# A minibinder interface on a Hexamita inflata LSM domain-containing protein

Target, the LSM domain-containing protein: MKLLSFLQGLKNQRVKIELKSHYVIEGTVSNVDAYMNVFLLNATIFNNGNELQKVDTIAIRGSTIADVQFSDDFNVDLYLSKAYSKEQAKQK

Starting minibinder, 91 residues: SPSQKLRLELPALEPKDSPLPKKLTLEFSDNGNALRIIARRTSNKKAKITEFEKLNGEDEEKIVSEKEYDVDDAFDIMLKMLRKFKKKLKQ

A model of the two together, with the target as the first chain:
């Protein structure tokens, strides 16, 4: 599985993204494009642990991302099983 | 503390970084057991992948492996390392 394919399969997943600038943006992934731009819905922007702003949508350029964190309830084994099955079907 | 982290490091001005950024780190932890996998590109076609493990009760992480792989396979290899580590924790 390729990195882009993994990221593009995260639609509807709640994530916390830390930027190289140390801002943190938490939201629900709506899309990841071919340039690794990440689009979030219902996002909250933090600086130094303090909430700065809530936005309905935000686009984050992949080159600014330092870290992507998943919520504690993310089942990575289930996600990978589904993603590998979908990828195999495409190759068929 | 987060159980899983995916860290992307993509230079905005590097047009040759299509399938893998210059540095990619995958981190996972569970009950004091931790896995950190770092892929660093060494060329357009190759990446060095270093696998670090820290098991519960240990003070420092250890390098489990360090090897060069094709860039096209690198992320899939990192995911396989994660799955193997999680299996080990269940045993």
């Amino acid at each position: 599985m390729k990195l882009l394919s993994f990221l593009q399969g995260l639609k509807n997943q709640r994530v916390k993204i830390e930027l190289k600038s140390h801002y943190v943006i938490e939201g629900t992934v709506s899309n990841v494009d071919a340039y690794m731009n990440v689009f979030l819905l219902n996002a909250t922007i933090f600086n130094n642990g303090n909430e700065l702003q809530k936005v309905d949508t935000i686009a984050i350029r992949g080159s600014t991302i330092a870290d992507v964190q998943f919520s504690d309830d993310f089942n990575v084994d289930l996600y990978l099983s589904k993603a590998y099955s979908k990828e195999q079907a495409k190759q068929k | 503390s987060p159980s899983q982290k995916l860290r992307l490091e993509l230079p905005a001005l590097e047009p040759k970084d299509s399938p893998l950024p210059k540095k990619l780190t995958l981190e996972f932890s569970d009950n004091g057991n931790a896995l950190r996998i770092i892929a660093r590109r060494t060329s357009n076609k190759k990446a060095k992948i270093t696998e670090f493990e820290k098991l519960n009760g240990e003070d420092e992480e250890k390098i489990v492996s360090e090897k060069e792989y094709d860039v096209d396979d690198a992320f899939d290899i990192m995911l396989k390392m994660l799955r193997k580590f999680k299996k080990k924790l269940k045993q």

The site included the target's N terminus (Met1, Lys2, Leu3, Phe6), a strand carrying Asp67 to Phe70, and a helix carrying Val76, Asp77 and Leu80. The binder set its strand 1 beside that strand and laid its helix 1 across the other two parts. All structures and binding effects here were computed rather than measured.

Each design was made from the current lead, initially the starting sequence, and compared with it.

## Helix 1 and the binder's loops

Phe75Asn replaced an aromatic residue in binder helix 1 that rested against target Lys2, Leu3 and Phe6. The predicted effect was strongly negative, and the substitution was dropped. The binder could no longer be placed reliably on the target. A small polar amide was probably a poor replacement for a ring covering this largely nonpolar patch.

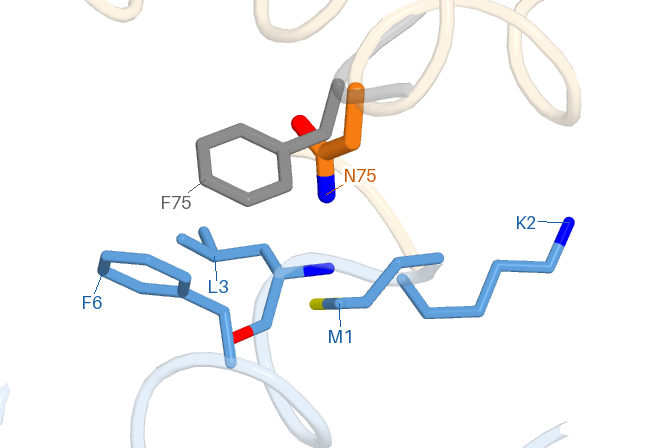
Phe75Asn laid onto the earlier pose, with the old side chain in gray, the new one in orange, and target Met1, Lys2, Leu3 and Phe6 in blue. These views use one predicted model apiece and draw its polar contacts as dashes; the discussion ignores those that don't recur across predictions.

Gln4His changed a binder loop residue that only grazed target Phe70 and Phe74. It was predicted to be harmless but brought no gain, so the lead stood. His4 brushed target Asp72, while binder Leu8 reached target Phe70 and binder Lys5 left target Gln69. Position 4 seemed too peripheral for either side chain to matter much.

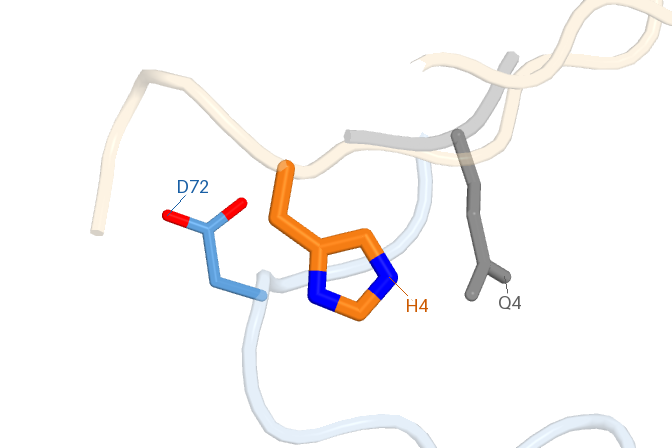
Gln4His near target Asp72, with the old binder laid onto the new pose.

Ser18Pro altered a binder loop position that had no lasting contact with the target. The calculation strongly disfavored it, and serine stayed. Proline made no lasting contact either, so the contacts did not explain the result. Its ring restricts the backbone and removes an amide hydrogen, which may have disturbed the loop's shape.

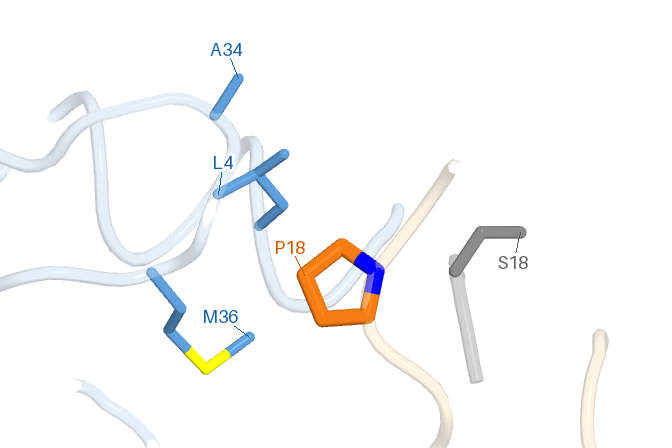
Ser18Pro with target Leu4, Ala34 and Met36.

## Helix 1 at the target's N terminus

Asp76Glu lengthened an acidic binder side chain that hydrogen-bonded to target Tyr84 and to the backbone of target Met1. This was predicted to be harmful and was not kept. Glu76 retained the bond to Met1 but lost the one to Tyr84. The extra methylene may have placed the charge less suitably, although the contacts did not settle the cause.

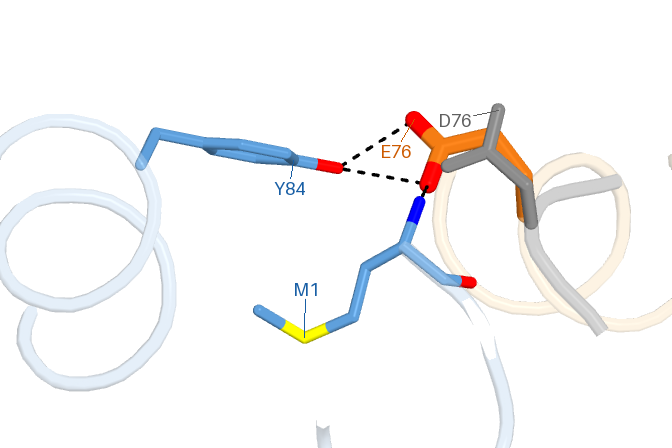
Asp76Glu with target Met1 and Tyr84.

Phe75Leu exchanged the binder ring lying on target Lys2, Leu3 and Phe6 for a branched aliphatic group. The predicted effect was neutral, and the lead kept phenylalanine. Leu75 touched target Met1, Leu3 and Phe6. Binder Asp72 moved its hydrogen bond from target Lys2 to Met1, binder Asp76 traded its hydrogen bonds for contact with target Leu80, and binder Leu26 met target Phe70. Together with the asparagine result, this suggested that position 75 needed hydrophobic bulk more than aromaticity.

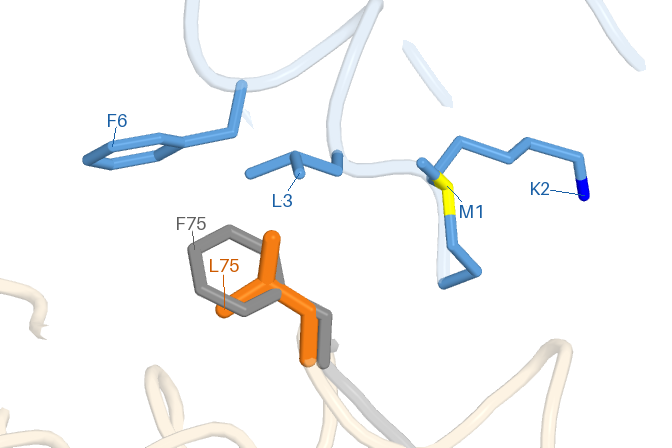
Phe75Leu with target Met1, Lys2, Leu3 and Phe6, the old binder laid onto the new pose.

Asp76Trp put a large indole in place of the binder carboxylate bonded to target Met1 and Tyr84. The calculation neither favored nor disfavored it, leaving the lead unchanged. Trp76 lay against target Met1, Leu80, Ala83 and Tyr84. Elsewhere, binder Leu10 and Ala12 reached target Lys20 and Ser63, respectively, while binder Asp72 and Phe75 lost target Lys2. The new packing may have offset the missing hydrogen bonds.

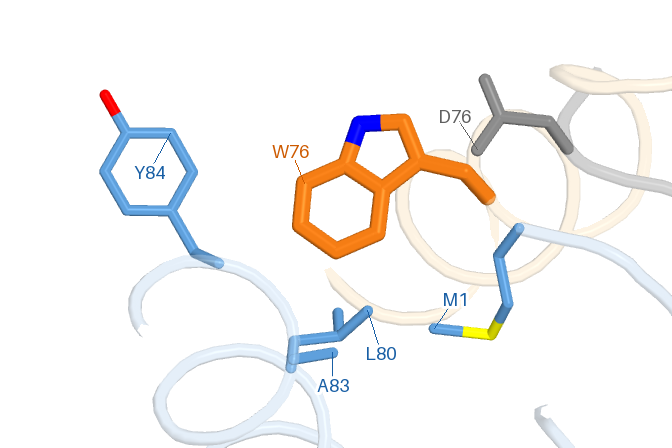
Asp76Trp with target Met1, Leu80, Ala83 and Tyr84.

## Strand 1 and the adjoining loop

Leu6Lys introduced a charge into binder strand 1, where leucine sat against target Phe6 and Phe70. It was predicted to be very harmful and was discarded. No dependable arrangement of the complex emerged. The likely problem was the cost of burying a charged amine beside aromatic rings with no acidic partner.

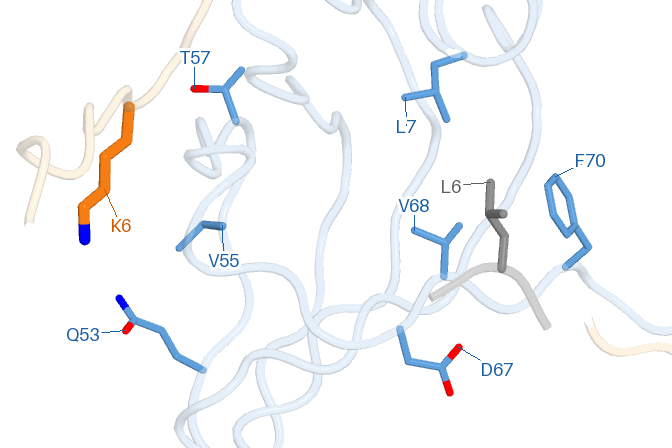
Leu6Lys laid onto the earlier pose, with target residues including Leu7, Asp67, Val68 and Phe70.

Leu13Phe enlarged a binder loop residue that had no consistent target contact. The predicted effect was positive, and this design became the current lead. Phe13 settled against target Met36, while binder Leu8 gained contact with target Phe70 and binder Lys5 lost target Gln69. Those same strand changes had accompanied Gln4His without benefit, so the ring's contact with methionine, a common favorable pairing, was the likelier cause.

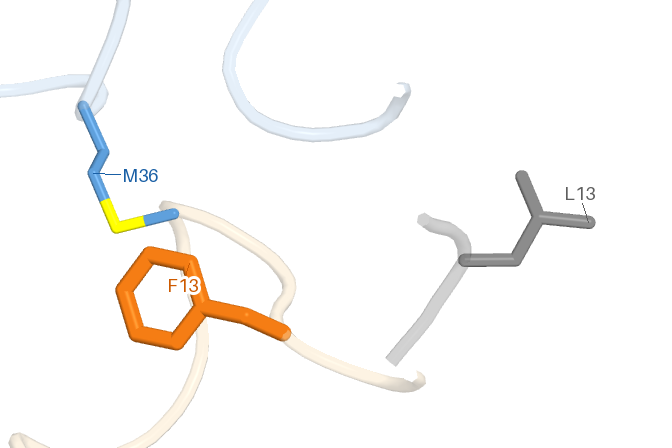
Leu13Phe near target Met36, with the old binder laid onto the new pose.

## Polar positions on the helix and strand

Arg83Glu reversed a charge on binder helix 1. In the current lead, arginine formed a salt bridge with target Asp77, leaned on Leu80 and hydrogen-bonded to Ser81. The calculation disfavored the substitution, so arginine remained. Glu83 lost those interactions and only skimmed target Tyr84. Its shorter reach and repulsion from Asp77 could both have contributed.

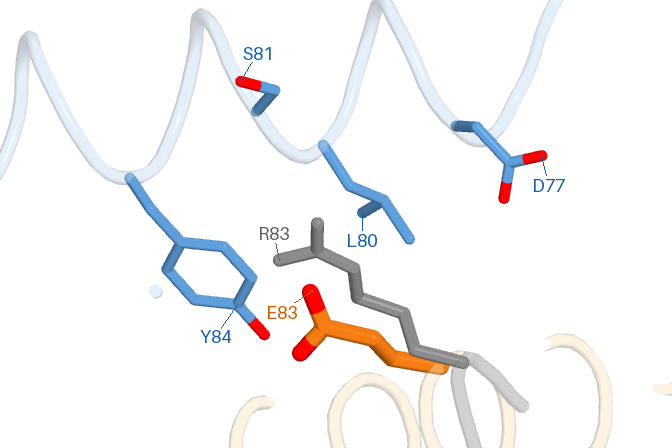
Arg83Glu with target Asp77, Leu80, Ser81 and Tyr84.

Glu9Thr changed a residue in binder strand 1 that made only glancing contact with target Ala66 and Asp67. It was predicted to be helpful, making Leu13Phe + Glu9Thr the current lead. Thr9 rested against target Asp67, and binder Phe13 and Pro15 gained contacts with target Leu3 and Leu4, respectively. Removing a negative charge beside Asp67 probably helped, as might threonine's preference for strands, but this design did not separate the two effects.

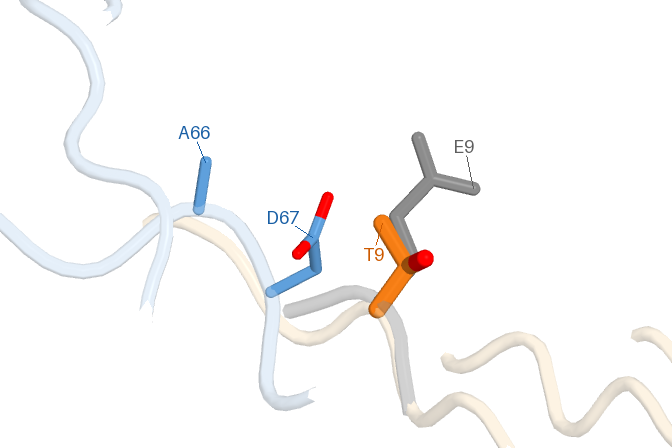
Glu9Thr with target Ala66 and Asp67.

Asp76Glu was then made in this lead, where the binder aspartate hydrogen-bonded only to the backbone of target Met1. The predicted effect was again negative, and aspartate stayed. Glutamate made the same bond, so the contacts offered no explanation. Because this lead had no bond from position 76 to target Tyr84, losing that bond could not account for both glutamate results.

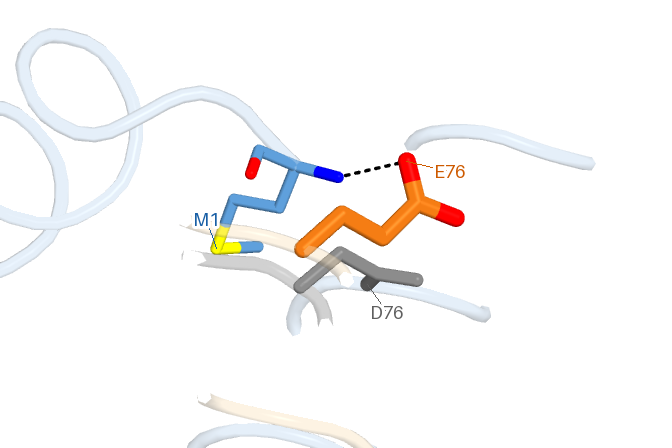
Asp76Glu beside target Met1.

Asp76Tyr replaced the same binder aspartate, bonded to target Met1, with a phenolic ring. This design was strongly disfavored and set aside. Tyr76 touched target Tyr84 and made a main-chain hydrogen bond with Met1, while binder Asp72 gained a salt bridge to target Lys2. However, binder Pro15 lost target Leu4 and binder Arg83 lost target Leu80. The ring may have shifted how the binder sat, but bulk alone was an unlikely cause, since tryptophan had been tolerated in the starting sequence.

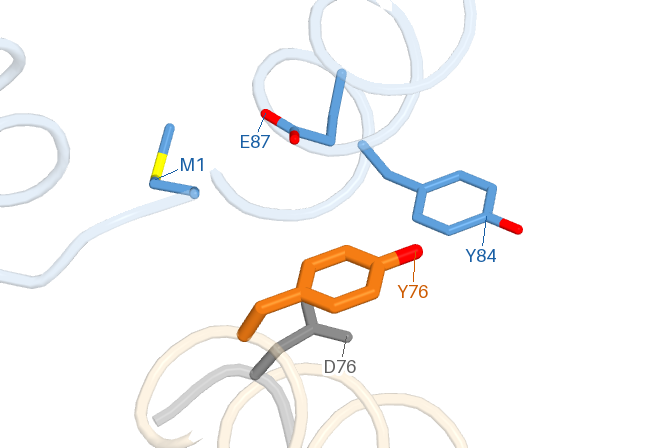
Asp76Tyr with target Met1, Tyr84 and Glu87.

## Side-chain packing across the interface

Leu10Phe enlarged a binder loop residue that touched target Met36 and shared a main-chain hydrogen bond with Ala66. The predicted effect was negligible, and leucine was retained. Phe10 kept both interactions and also reached target Ile65 and Val68, while binder Pro19 met target Lys2. Broader contact did not, in this case, mean better predicted binding.

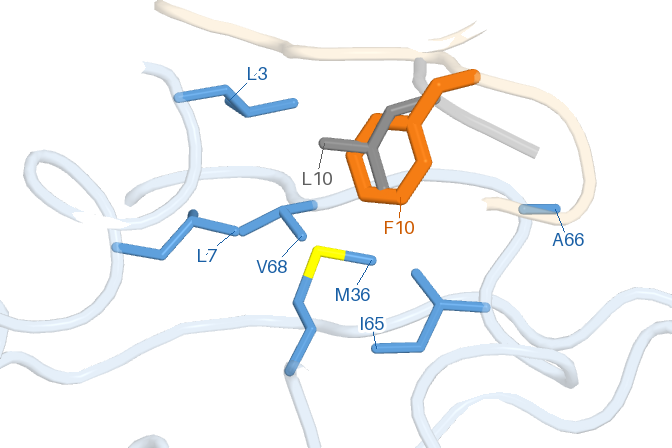
Leu10Phe with target Leu3, Leu7, Met36, Ile65, Ala66 and Val68.

Leu6Ile moved the branch point of a side chain in binder strand 1. In the current lead, Leu6 paired its backbone with target Phe70 and nestled against Phe70, Phe74 and Val76. The substitution was predicted to be harmless, with no advantage, and was not adopted. Ile6 preserved all these interactions, although binder Phe75 lost target Lys2. The patch apparently accepted either aliphatic shape.

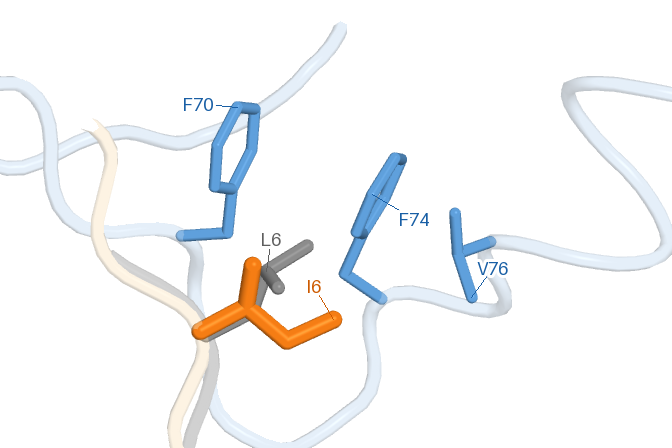
Leu6Ile with target Phe70, Phe74 and Val76.

Arg83Lys swapped one basic residue for another in binder helix 1, where arginine now contacted only target Leu80. The calculation showed no real preference, and the lead stood. Lys83 had no persistent target contact, while binder Asp76 gained a main-chain hydrogen bond with target Met1. Set beside the glutamate result, this suggested that charge near target Asp77 mattered more than arginine's particular contacts.

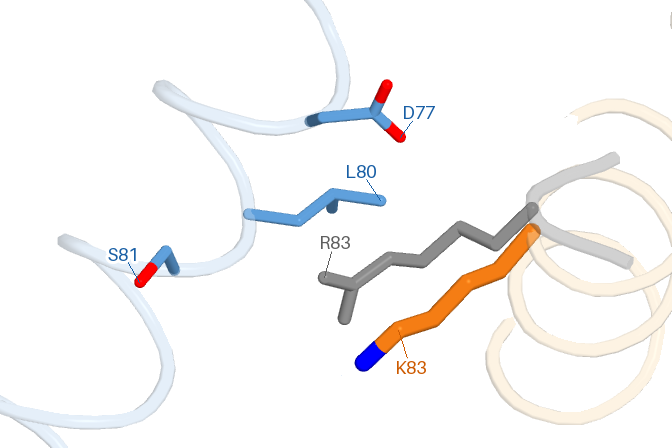
Arg83Lys with target Asp77, Leu80 and Ser81.

Phe13Leu restored the original binder loop residue in place of the ring lying against target Leu3 and Met36. It was predicted to be harmful, so phenylalanine stayed. Leu13 touched target Met36 and Gly62 and formed a main-chain hydrogen bond with Ser63, but did not reach Leu3. Binder Leu10, Pro15 and Leu24 also lost target Met36, Leu4 and Leu3, respectively. Merely touching Met36 thus seemed insufficient, and the ring probably helped seat the surrounding residues as well.

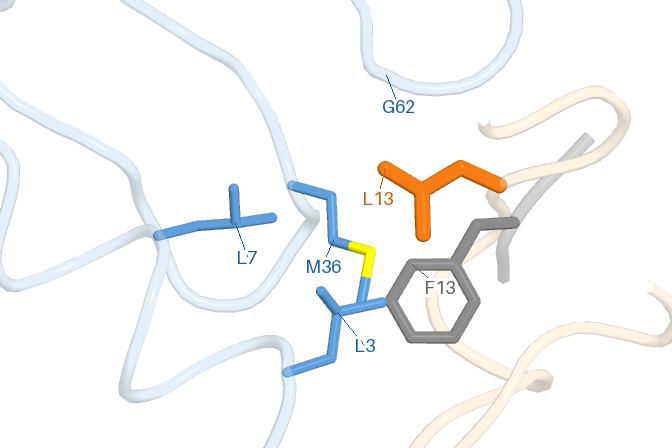
Phe13Leu with target Leu3, Leu7, Met36 and Gly62.

## The whole interface

The best design overall was Leu13Phe + Glu9Thr. The calculation strongly favored it over the start, and its interface was predicted with confidence.

Final sequence: SPSQKLRLTLPAFEPKDSPLPKKLTLEFSDNGNALRIIARRTSNKKAKITEFEKLNGEDEEKIVSEKEYDVDDAFDIMLKMLRKFKKKLKQ

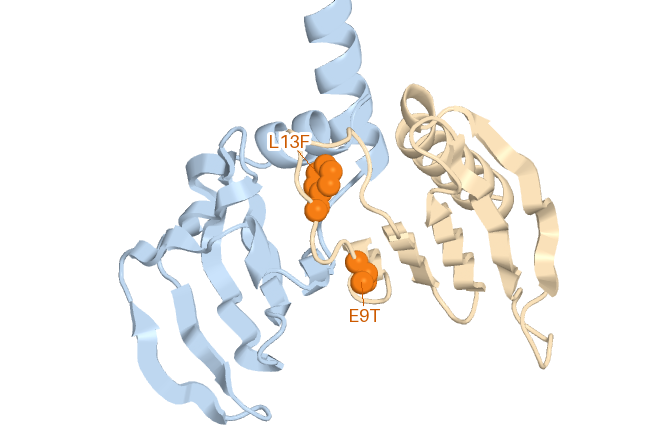
The final complex, with the target in pale blue, the binder in pale orange, and the side chains changed by Leu13Phe + Glu9Thr as orange spheres.

## What this target wants from a binder

The predictions favored a largely hydrophobic interface supported by backbone pairing, with binder Leu6, Leu8 and Leu10 hydrogen-bonded to target Phe70, Val68 and Ala66. Binder position 6 suited leucine or isoleucine against target Phe70, and position 75 suited phenylalanine or leucine against target Leu3 and Phe6. Phenylalanine was preferred at position 13, spanning target Leu3 and Met36, while position 10 accepted leucine or phenylalanine. Binder Leu79, Leu82 and Lys86 also lined the interface but were never varied.

Near the target's acidic residues, the predictions favored keeping negative charge away: threonine at binder position 9 beside target Asp67, and arginine or lysine at position 83 near target Asp77. Aspartate remained a suitable choice at position 76, next to target Met1. They argued against lysine at position 6, asparagine at 75, proline at 18, glutamate at 9 or 83, and glutamate or tyrosine at 76.